Designing a minibinder for a DinB-like protein

The surface this binder covers is a patchwork of helices and loops, with aromatic rings and histidines set among charged side chains. It belongs to a DinB-like domain-containing protein from Priestia koreensis.

Target sequence: MYQRPKESEYSPFYHTYVKHVPEGDIVPLLKDQLQHTIKLVKNLTDEQAHFRYREDKWSIKEVIGHMIDTERIMSYRLLCIARGDQASLPGFDEQSYAKHANFNEQEIGVLIQQFEQLRQSTIYLLKSLADHVWKMEGTVSDHPITVQALAAIISGHELHHRHILIERYGLNG

Starting minibinder, 76 residues: SLADERNPNVVRVRRLLAAGDEKGAGDVLSELVADHELSDAQIAAVLKDLSNERAERFLRKSGIYNPRMKKILAAR

Computed backbone of the complex, before any changes:
């Protein structure tokens, strides 16, 4: 069964995300969390969704796309570790991913649909896990990490970027 | 560049490193990286006074070392 990861279960960098995750079961949290995130962006015009609070920052579309990309990567890592794969899993260059993704060429409604479908896939994967699997450990970027830490990081990363969308991009929850 | 070295966020992390507060420097740098607040040049400026060996060790201990950071160190 999912338990909130101890700090020893993930690299110190990921505490930046995990610190935002509330206590409680992760599957209900992930269901509720996405609905609040979608509420911020679902009624934006295409022009509004291209907004950057500074020239050198991502657009709103790129922030949403980055959250989608990150959940795909974390879910892949989670799957590998949950299946007992002992391969050392690489990091990724999120700036390079955003550069090549063309998120600005996608409509915000299409990005939202991708996010919804991805979250459902994540939820069904998590619901399928036997209790002992949640504490299984693997290696990402040469650092130990558990299945439950990856689930918490998916939640915390989204919460982190939701906060940025509200405070820096001026969106209303 | 000198503008990058004078950036308030760069100065903040460098001050912590100079004081020997590696955990504090790593925590602040992690937040800035997670926020996408620093360019590659600004991260290079943060690490300017560290050898590549010491910079990599610091980044790994802080949990930040990734392909982006590897490229930054390789370019020095």
């Amino acid at each position: 069964m999912y338990q909130r990861p101890k700090e020893s279960e993930y690299s110190p960098f990921y505490h930046t995300y995990v610190k935002h995750v509330p206590e409680g079961d992760i599957v209900p949290l992930l269901k509720d969390q996405l609905q609040h995130t979608i509420k911020l962006v679902k009624n934006l015009t295409d022009e509004q969704a291209h907004f950057r609070y500074r020239e050198d920052k991502w657009s709103i579309k790129e922030v949403i796309g980055h959250m989608i990309d990150t959940e795909r990567i974390m879910s892949y890592r989670l799957l590998c570790i949950a299946r007992g794969d002992q391969a050392s899993l690489p990091g990724f260059d999120e700036q390079s991913y955003a550069k090549h993704a063309n998120f600005n060429e996608q409509e915000i409604g299409v990005l939202i649909q991708q996010f919804e479908q991805l979250r459902q896939s994540t939820i069904y994967l998590l619901k399928s896990l036997a209790d002992h699997v949640w504490k299984m450990e693997g290696t990402v970027s040469d650092h130990p990490i558990t299945v439950q830490a990856l689930a918490a990081i998916i939640s915390g990363h989204e919460l982190h970027h939701r906060h940025i969308l509200i405070e820096r991009y001026g969106l209303n929850g | 560049s000198l503008a990058d070295e004078r950036n308030p966020n760069v100065v903040r992390v460098r001050r912590l490193l100079a004081a020997g507060d590696e955990k504090g420097a790593g925590d602040v740098l992690s937040e800035l990286v997670a926020d996408h607040e620093l360019s590659d040049a600004q991260i290079a400026a943060v690490l300017k006074d560290l050898s590549n060996e010491r910079a990599e060790r610091f980044l790994r201990k802080s949990g930040i070392y990734n392909p982006r950071m590897k490229k930054i160190l390789a370019a020095r």

All structures and binding outcomes here come from computation, and none has been measured. Each step mutates the binder and is compared with the working design, the best version so far.

Step 1. What happens on mutating glutamate 31 to methionine and glutamate 37 to tyrosine? Prediction: Computed binding goes down sharply, and the starting design stays. Glu31, in helix 3, forms a salt bridge with target Lys19, while Glu37, in the following loop, pairs with target Arg54, Lys57 and Arg168. The variant cannot be placed reliably, perhaps because neutral side chains no longer complement these positive charges.

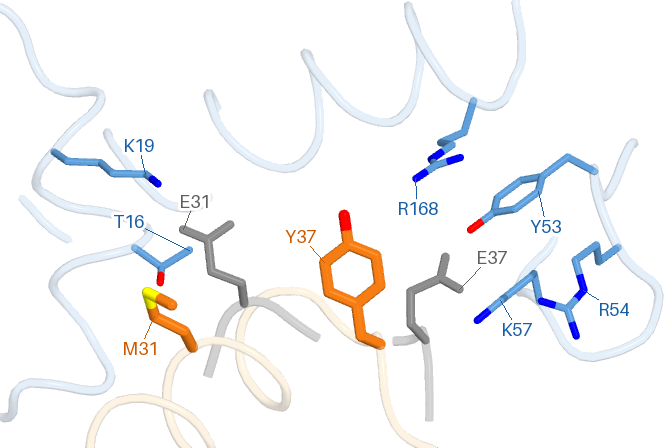
Glutamate 37 to tyrosine and glutamate 31 to methionine, with old side chains gray, new ones orange, and target residues including Lys19, Arg54 and Arg168 blue. Throughout, dashed lines are the polar contacts of just the one model drawn; some don't hold up in repeat predictions, and the text doesn't count them.

Step 2. How about serine 30 to phenylalanine, glutamate 37 to methionine and glycine 63 to valine? Prediction: The set is predicted to be very damaging and is dropped. Binder Ser30 rests against target Phe13, which loop residue Gly63 grazes. No dependable complex emerges, so crowding near that ring and losing Glu37's charge are only possible causes.

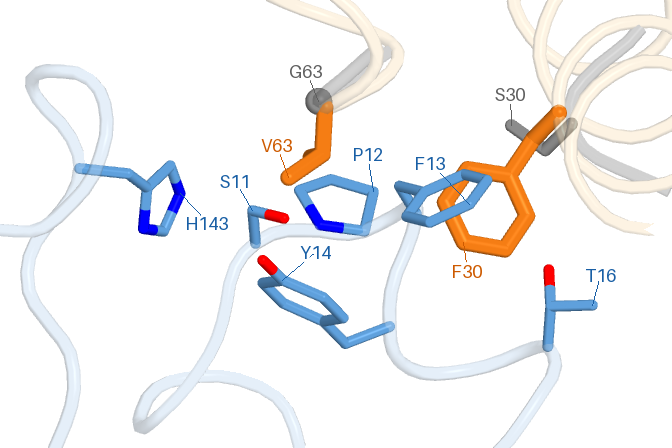
Glycine 63 to valine and serine 30 to phenylalanine, overlaid on the earlier pose near target Ser11, Phe13 and Thr16.

Step 3. What does alanine 34 to glutamate do? Prediction: Predicted affinity decreases greatly, so alanine stays. This helix 3 residue nestles against target Phe13, Thr16 and Tyr17, and its backbone hydrogen-bonds to His160. The variant's position is uncertain, but a long, charged side chain probably fits poorly where a methyl group sits.

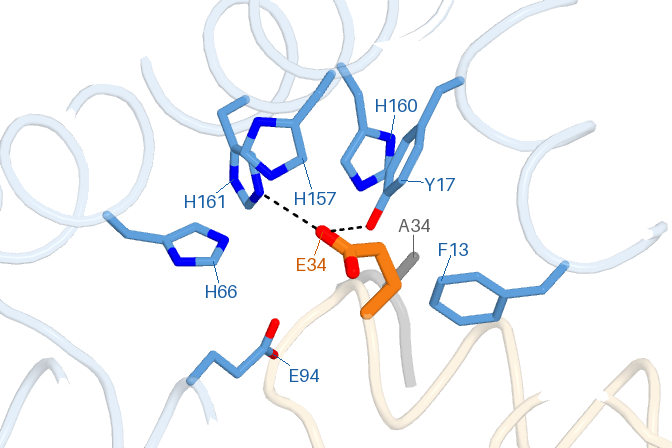
Alanine 34 to glutamate among target Phe13, Tyr17, Glu94 and His160.

Step 4. What follows from valine 33 to isoleucine? Prediction: Computed binding goes up substantially, making this the working design. Valine, in helix 3, only brushes target Phe13 and Glu94, whereas isoleucine packs against Phe13. Its extra carbon plausibly closes a hydrophobic gap. Binder Glu31 also gains contact with target Thr16.

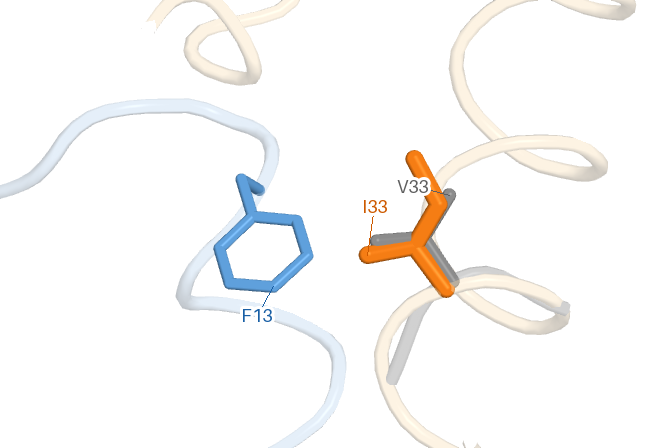
Valine 33 to isoleucine beside target Phe13.

Step 5. How do leucine 2 to alanine, arginine 6 to glutamine and glutamate 31 to glutamine fare? Prediction: Together they are predicted to strengthen binding, and all carry forward. Positions 2 and 6, in helix 1, make no lasting target contact. Gln31 hydrogen-bonds to target Lys19, replacing the salt bridge, and binder Ala34 takes over its contact with target Thr16. Other contacts fade, including binder Glu37's salt bridge to target Lys57, leaving the gain unexplained.

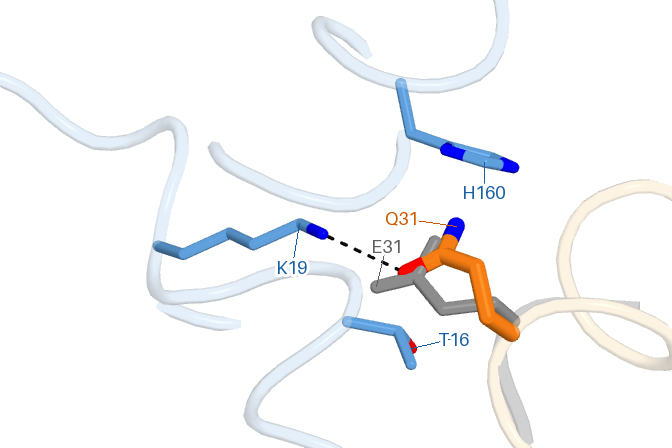
Glutamate 31 to glutamine near target Thr16, Lys19 and His160.

Step 6. What about serine 30 to methionine, arginine 60 to glutamine and arginine 68 to asparagine? Prediction: Predicted affinity decreases steeply, and none is kept. Arg60, in helix 5, pairs with target Asp142, and Arg68, in helix 6, lies against target Asp93 and Gln95. With no trustworthy structure, lost charge near these aspartates cannot be separated from added bulk beside target Phe13.

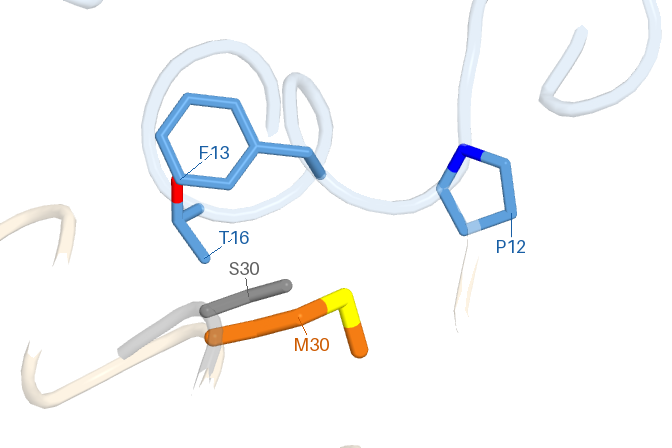
Serine 30 to methionine near target Pro12, Phe13 and Thr16.

Step 7. What comes of histidine 36 to asparagine, isoleucine 64 to valine and proline 67 to histidine? Prediction: Computed binding goes down heavily, and the working design stands. Its loop residue His36 touches target Trp58 and His161 and hydrogen-bonds to Glu94. Binder Ile64 skims target Phe13, and binder Pro67 meets target Gly91 and Phe92. Either ring replacement might disrupt packing, but the variant has no reliable placement to inspect.

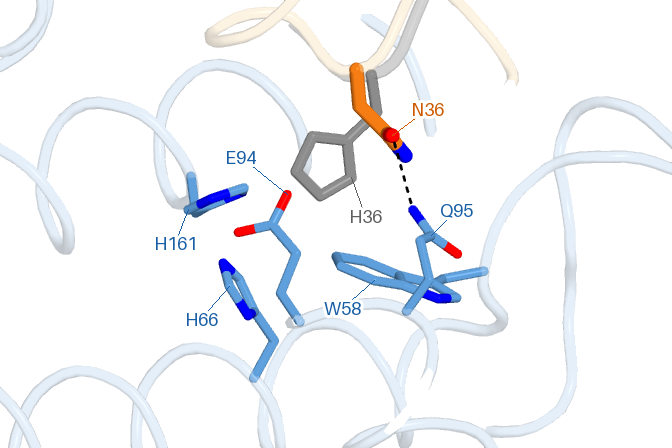
Histidine 36 to asparagine among target Trp58, Glu94 and His161.

Step 8. How does arginine 68 to lysine affect binding? Prediction: It is predicted to weaken binding greatly, so arginine remains. Lysine still touches target Asp93 but loses Gln95, and binder Lys71 loses its salt bridge to Asp93. Since charge is conserved, arginine's reach and flat guanidinium group seem to matter.

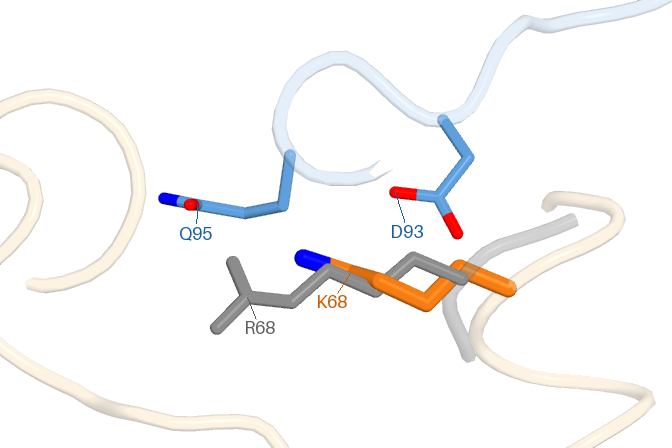
Arginine 68 to lysine beside target Asp93 and Gln95.

Step 9. What do glycine 26 to alanine and serine 62 to lysine do? Prediction: The pair is predicted to be advantageous and joins the working design. Position 26 has no persistent target contact, position 62 in helix 5 keeps its backbone hydrogen bond with target Phe13, and binder Ala34 loses contact with that ring. These contacts do not explain the gain, though alanine may stabilize helix 3.

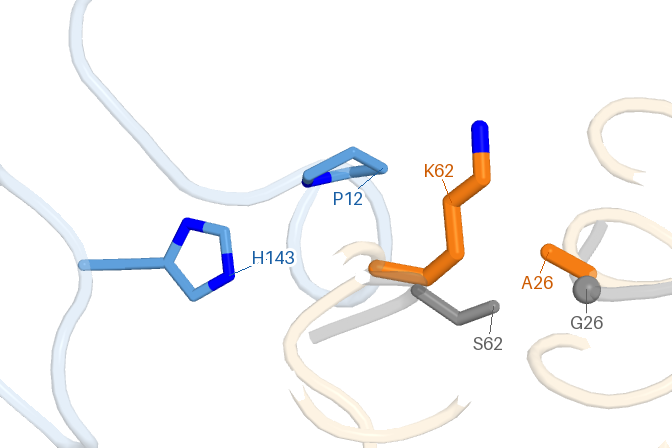
Serine 62 to lysine and glycine 26 to alanine, with target Pro12 and His143.

Step 10. In this background, what does alanine 34 to glutamate do? Prediction: Computed binding again goes down sharply, and alanine is retained. It still sits against target Thr16 and Tyr17, while glutamate again yields no credible complex. The repetition suggests that the site lacks room, disfavors negative charge, or both.

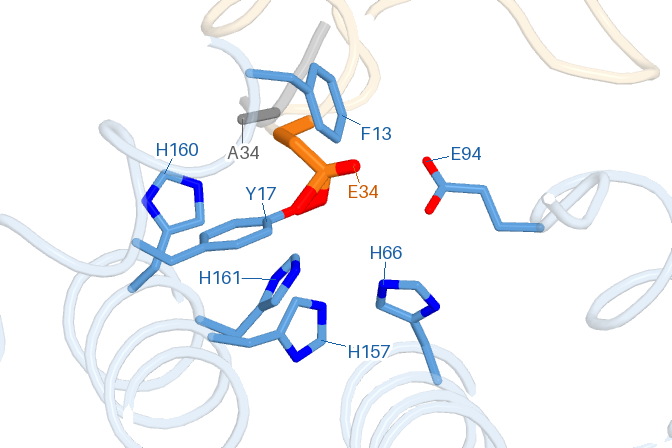
Alanine 34 to glutamate among target Tyr17, His66, Glu94 and His160.

Step 11. What is the effect of lysine 62 to tyrosine? Prediction: Predicted affinity increases, and tyrosine carries forward. The backbone hydrogen bond with target Phe13 persists, and the new side chain rests on target Pro12. Aromatic rings pack well against proline, which probably accounts for the gain.

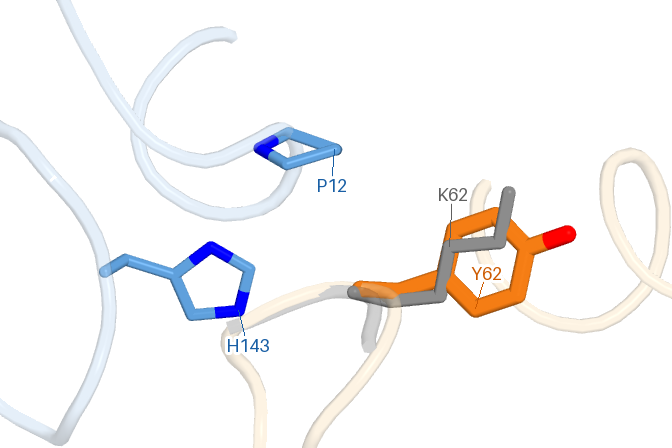
Lysine 62 to tyrosine near target Pro12 and His143.

Step 12. How do glutamine 31 to glutamate, histidine 36 to methionine and glycine 63 to arginine fare? Prediction: They are predicted to be highly damaging and are discarded. Glu31 recovers its salt bridge with target Lys19, but Met36, though touching target Trp58 and His161, lacks the hydrogen bond to Glu94. Arg63 reaches target Asp142 and His143, while binder Tyr62 loses target Pro12 and Phe13. The new contacts apparently cannot offset the losses.

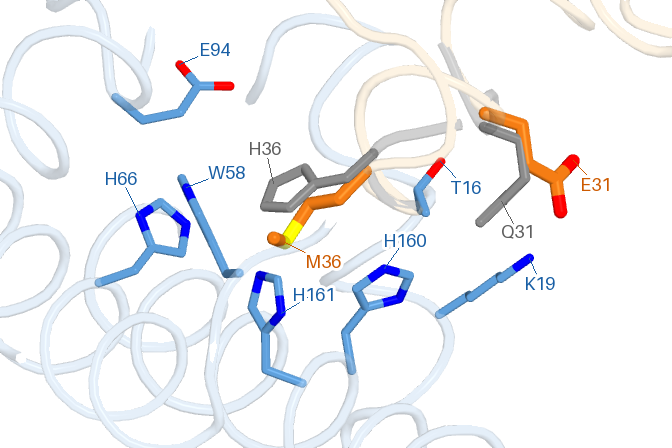
Histidine 36 to methionine and glutamine 31 to glutamate, with target Lys19, Trp58 and Glu94.

Step 13. What about serine 30 to leucine, aspartate 35 to leucine and tyrosine 62 to phenylalanine? Prediction: Predicted affinity decreases drastically, leaving the working design unchanged. The variant has no convincing bound arrangement. Leu30 might crowd target Phe13, and Leu35 cannot reproduce aspartate's salt bridge to target Arg168. Phe62 keeps a ring that could meet target Pro12, but its own effect is unknown.

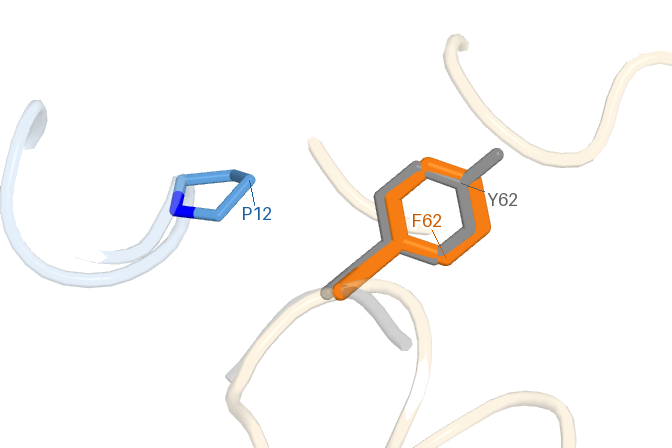
Tyrosine 62 to phenylalanine, overlaid on the earlier pose beside target Pro12.

Step 14. What follows from alanine 2 to aspartate, tyrosine 62 to serine and isoleucine 64 to leucine? Prediction: Computed binding goes down, and the set is dropped. Position 2 stays off the interface, and Leu64 packs more fully on target Phe13. However, Ser62 gives up target Pro12, and binder Gly63 loses its backbone hydrogen bond to target His143. This fits a role for the ring at 62 without isolating it.

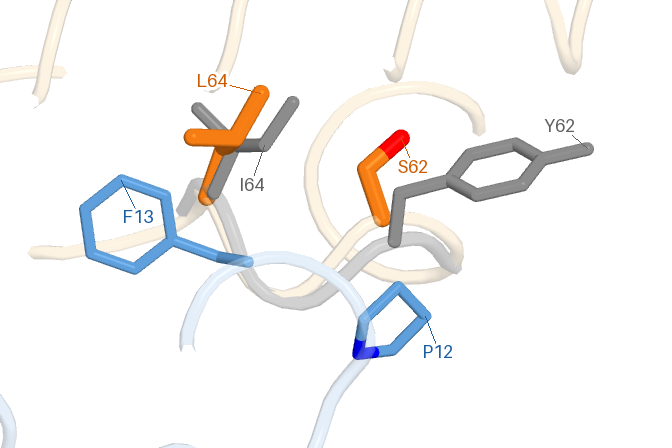
Tyrosine 62 to serine and isoleucine 64 to leucine near target Pro12 and Phe13.

Step 15. What does glycine 63 to arginine do alone? Prediction: It is predicted to weaken binding severely, so glycine stays. Arginine lies against target Pro12 and His143, but the backbone hydrogen bonds from binder positions 60 and 63 to His143 vanish. Farther away, some contacts form while bonds to target Lys19 and Lys57 break. Glycine may permit a close backbone approach that arginine disturbs.

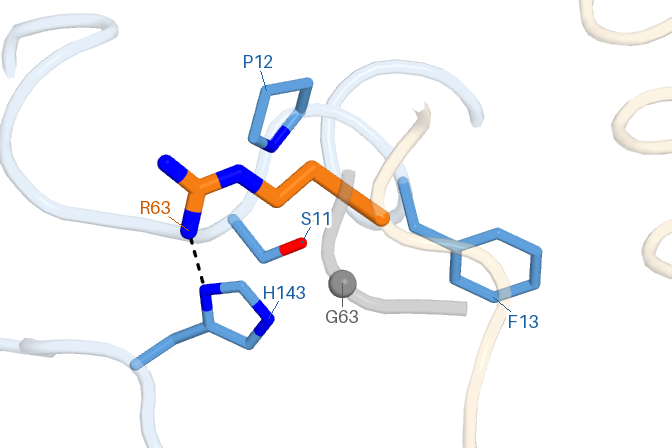
Glycine 63 to arginine among target Ser11, Pro12, Phe13 and His143.

Step 16. What comes of histidine 36 to asparagine, isoleucine 64 to leucine and lysine 71 to methionine? Prediction: Predicted affinity decreases greatly, and none is adopted. Asn36 hydrogen-bonds to target Gln95 but abandons Trp58 and Glu94, and Met71 loses lysine's salt bridge to target Asp93. Leu64 again packs on target Phe13 while binder Gly63 releases target His143. Any of these losses could contribute.

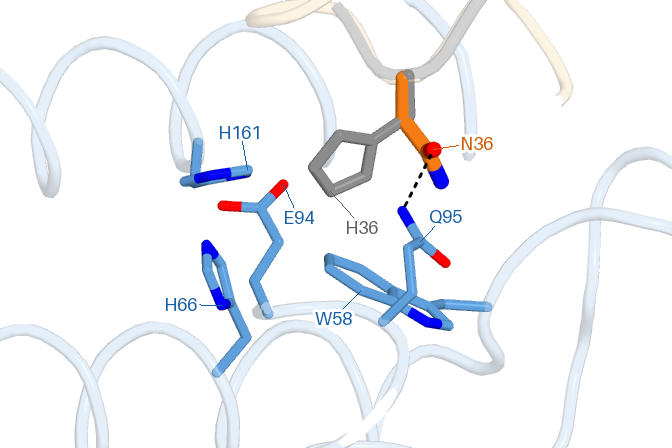
Histidine 36 to asparagine near target Trp58, Glu94 and Gln95.

The best design comes from step 11 and is predicted to bind far more strongly than the start. It carries Ala2, Gln6, Ala26, Gln31, Ile33 and Tyr62.

Final sequence: SAADEQNPNVVRVRRLLAAGDEKGAADVLSQLIADHELSDAQIAAVLKDLSNERAERFLRKYGIYNPRMKKILAAR

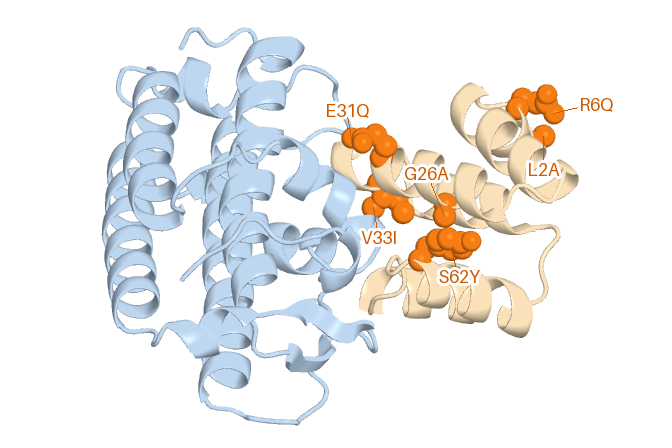
The whole final complex, with the target pale blue, the binder pale orange and side chains that differ from the start as orange spheres.

The predictions favor hydrophobic packing on target Phe13 and Pro12, supplied by isoleucine at binder position 33 and tyrosine at 62. They also favor small residues where the binder's backbone meets the target, with alanine over glutamate at 34 and glycine over arginine at 63, and they prefer arginine to lysine at 68, beside target Asp93 and Gln95. Single mutations support each of these choices.

Less certainly, since the evidence comes from combined mutations, they favor a small Ser30, a neutral polar Gln31, His36 between target Trp58 and Glu94, and Pro67 against target Phe92. Charges are best kept complementary, with binder Asp35 and Glu37 facing target Arg168, and binder Arg60 and Lys71 facing target Asp142 and Asp93. The predictions argue against adding bulk at 30, 34 or 63, replacing His36, or neutralizing those charged binder residues.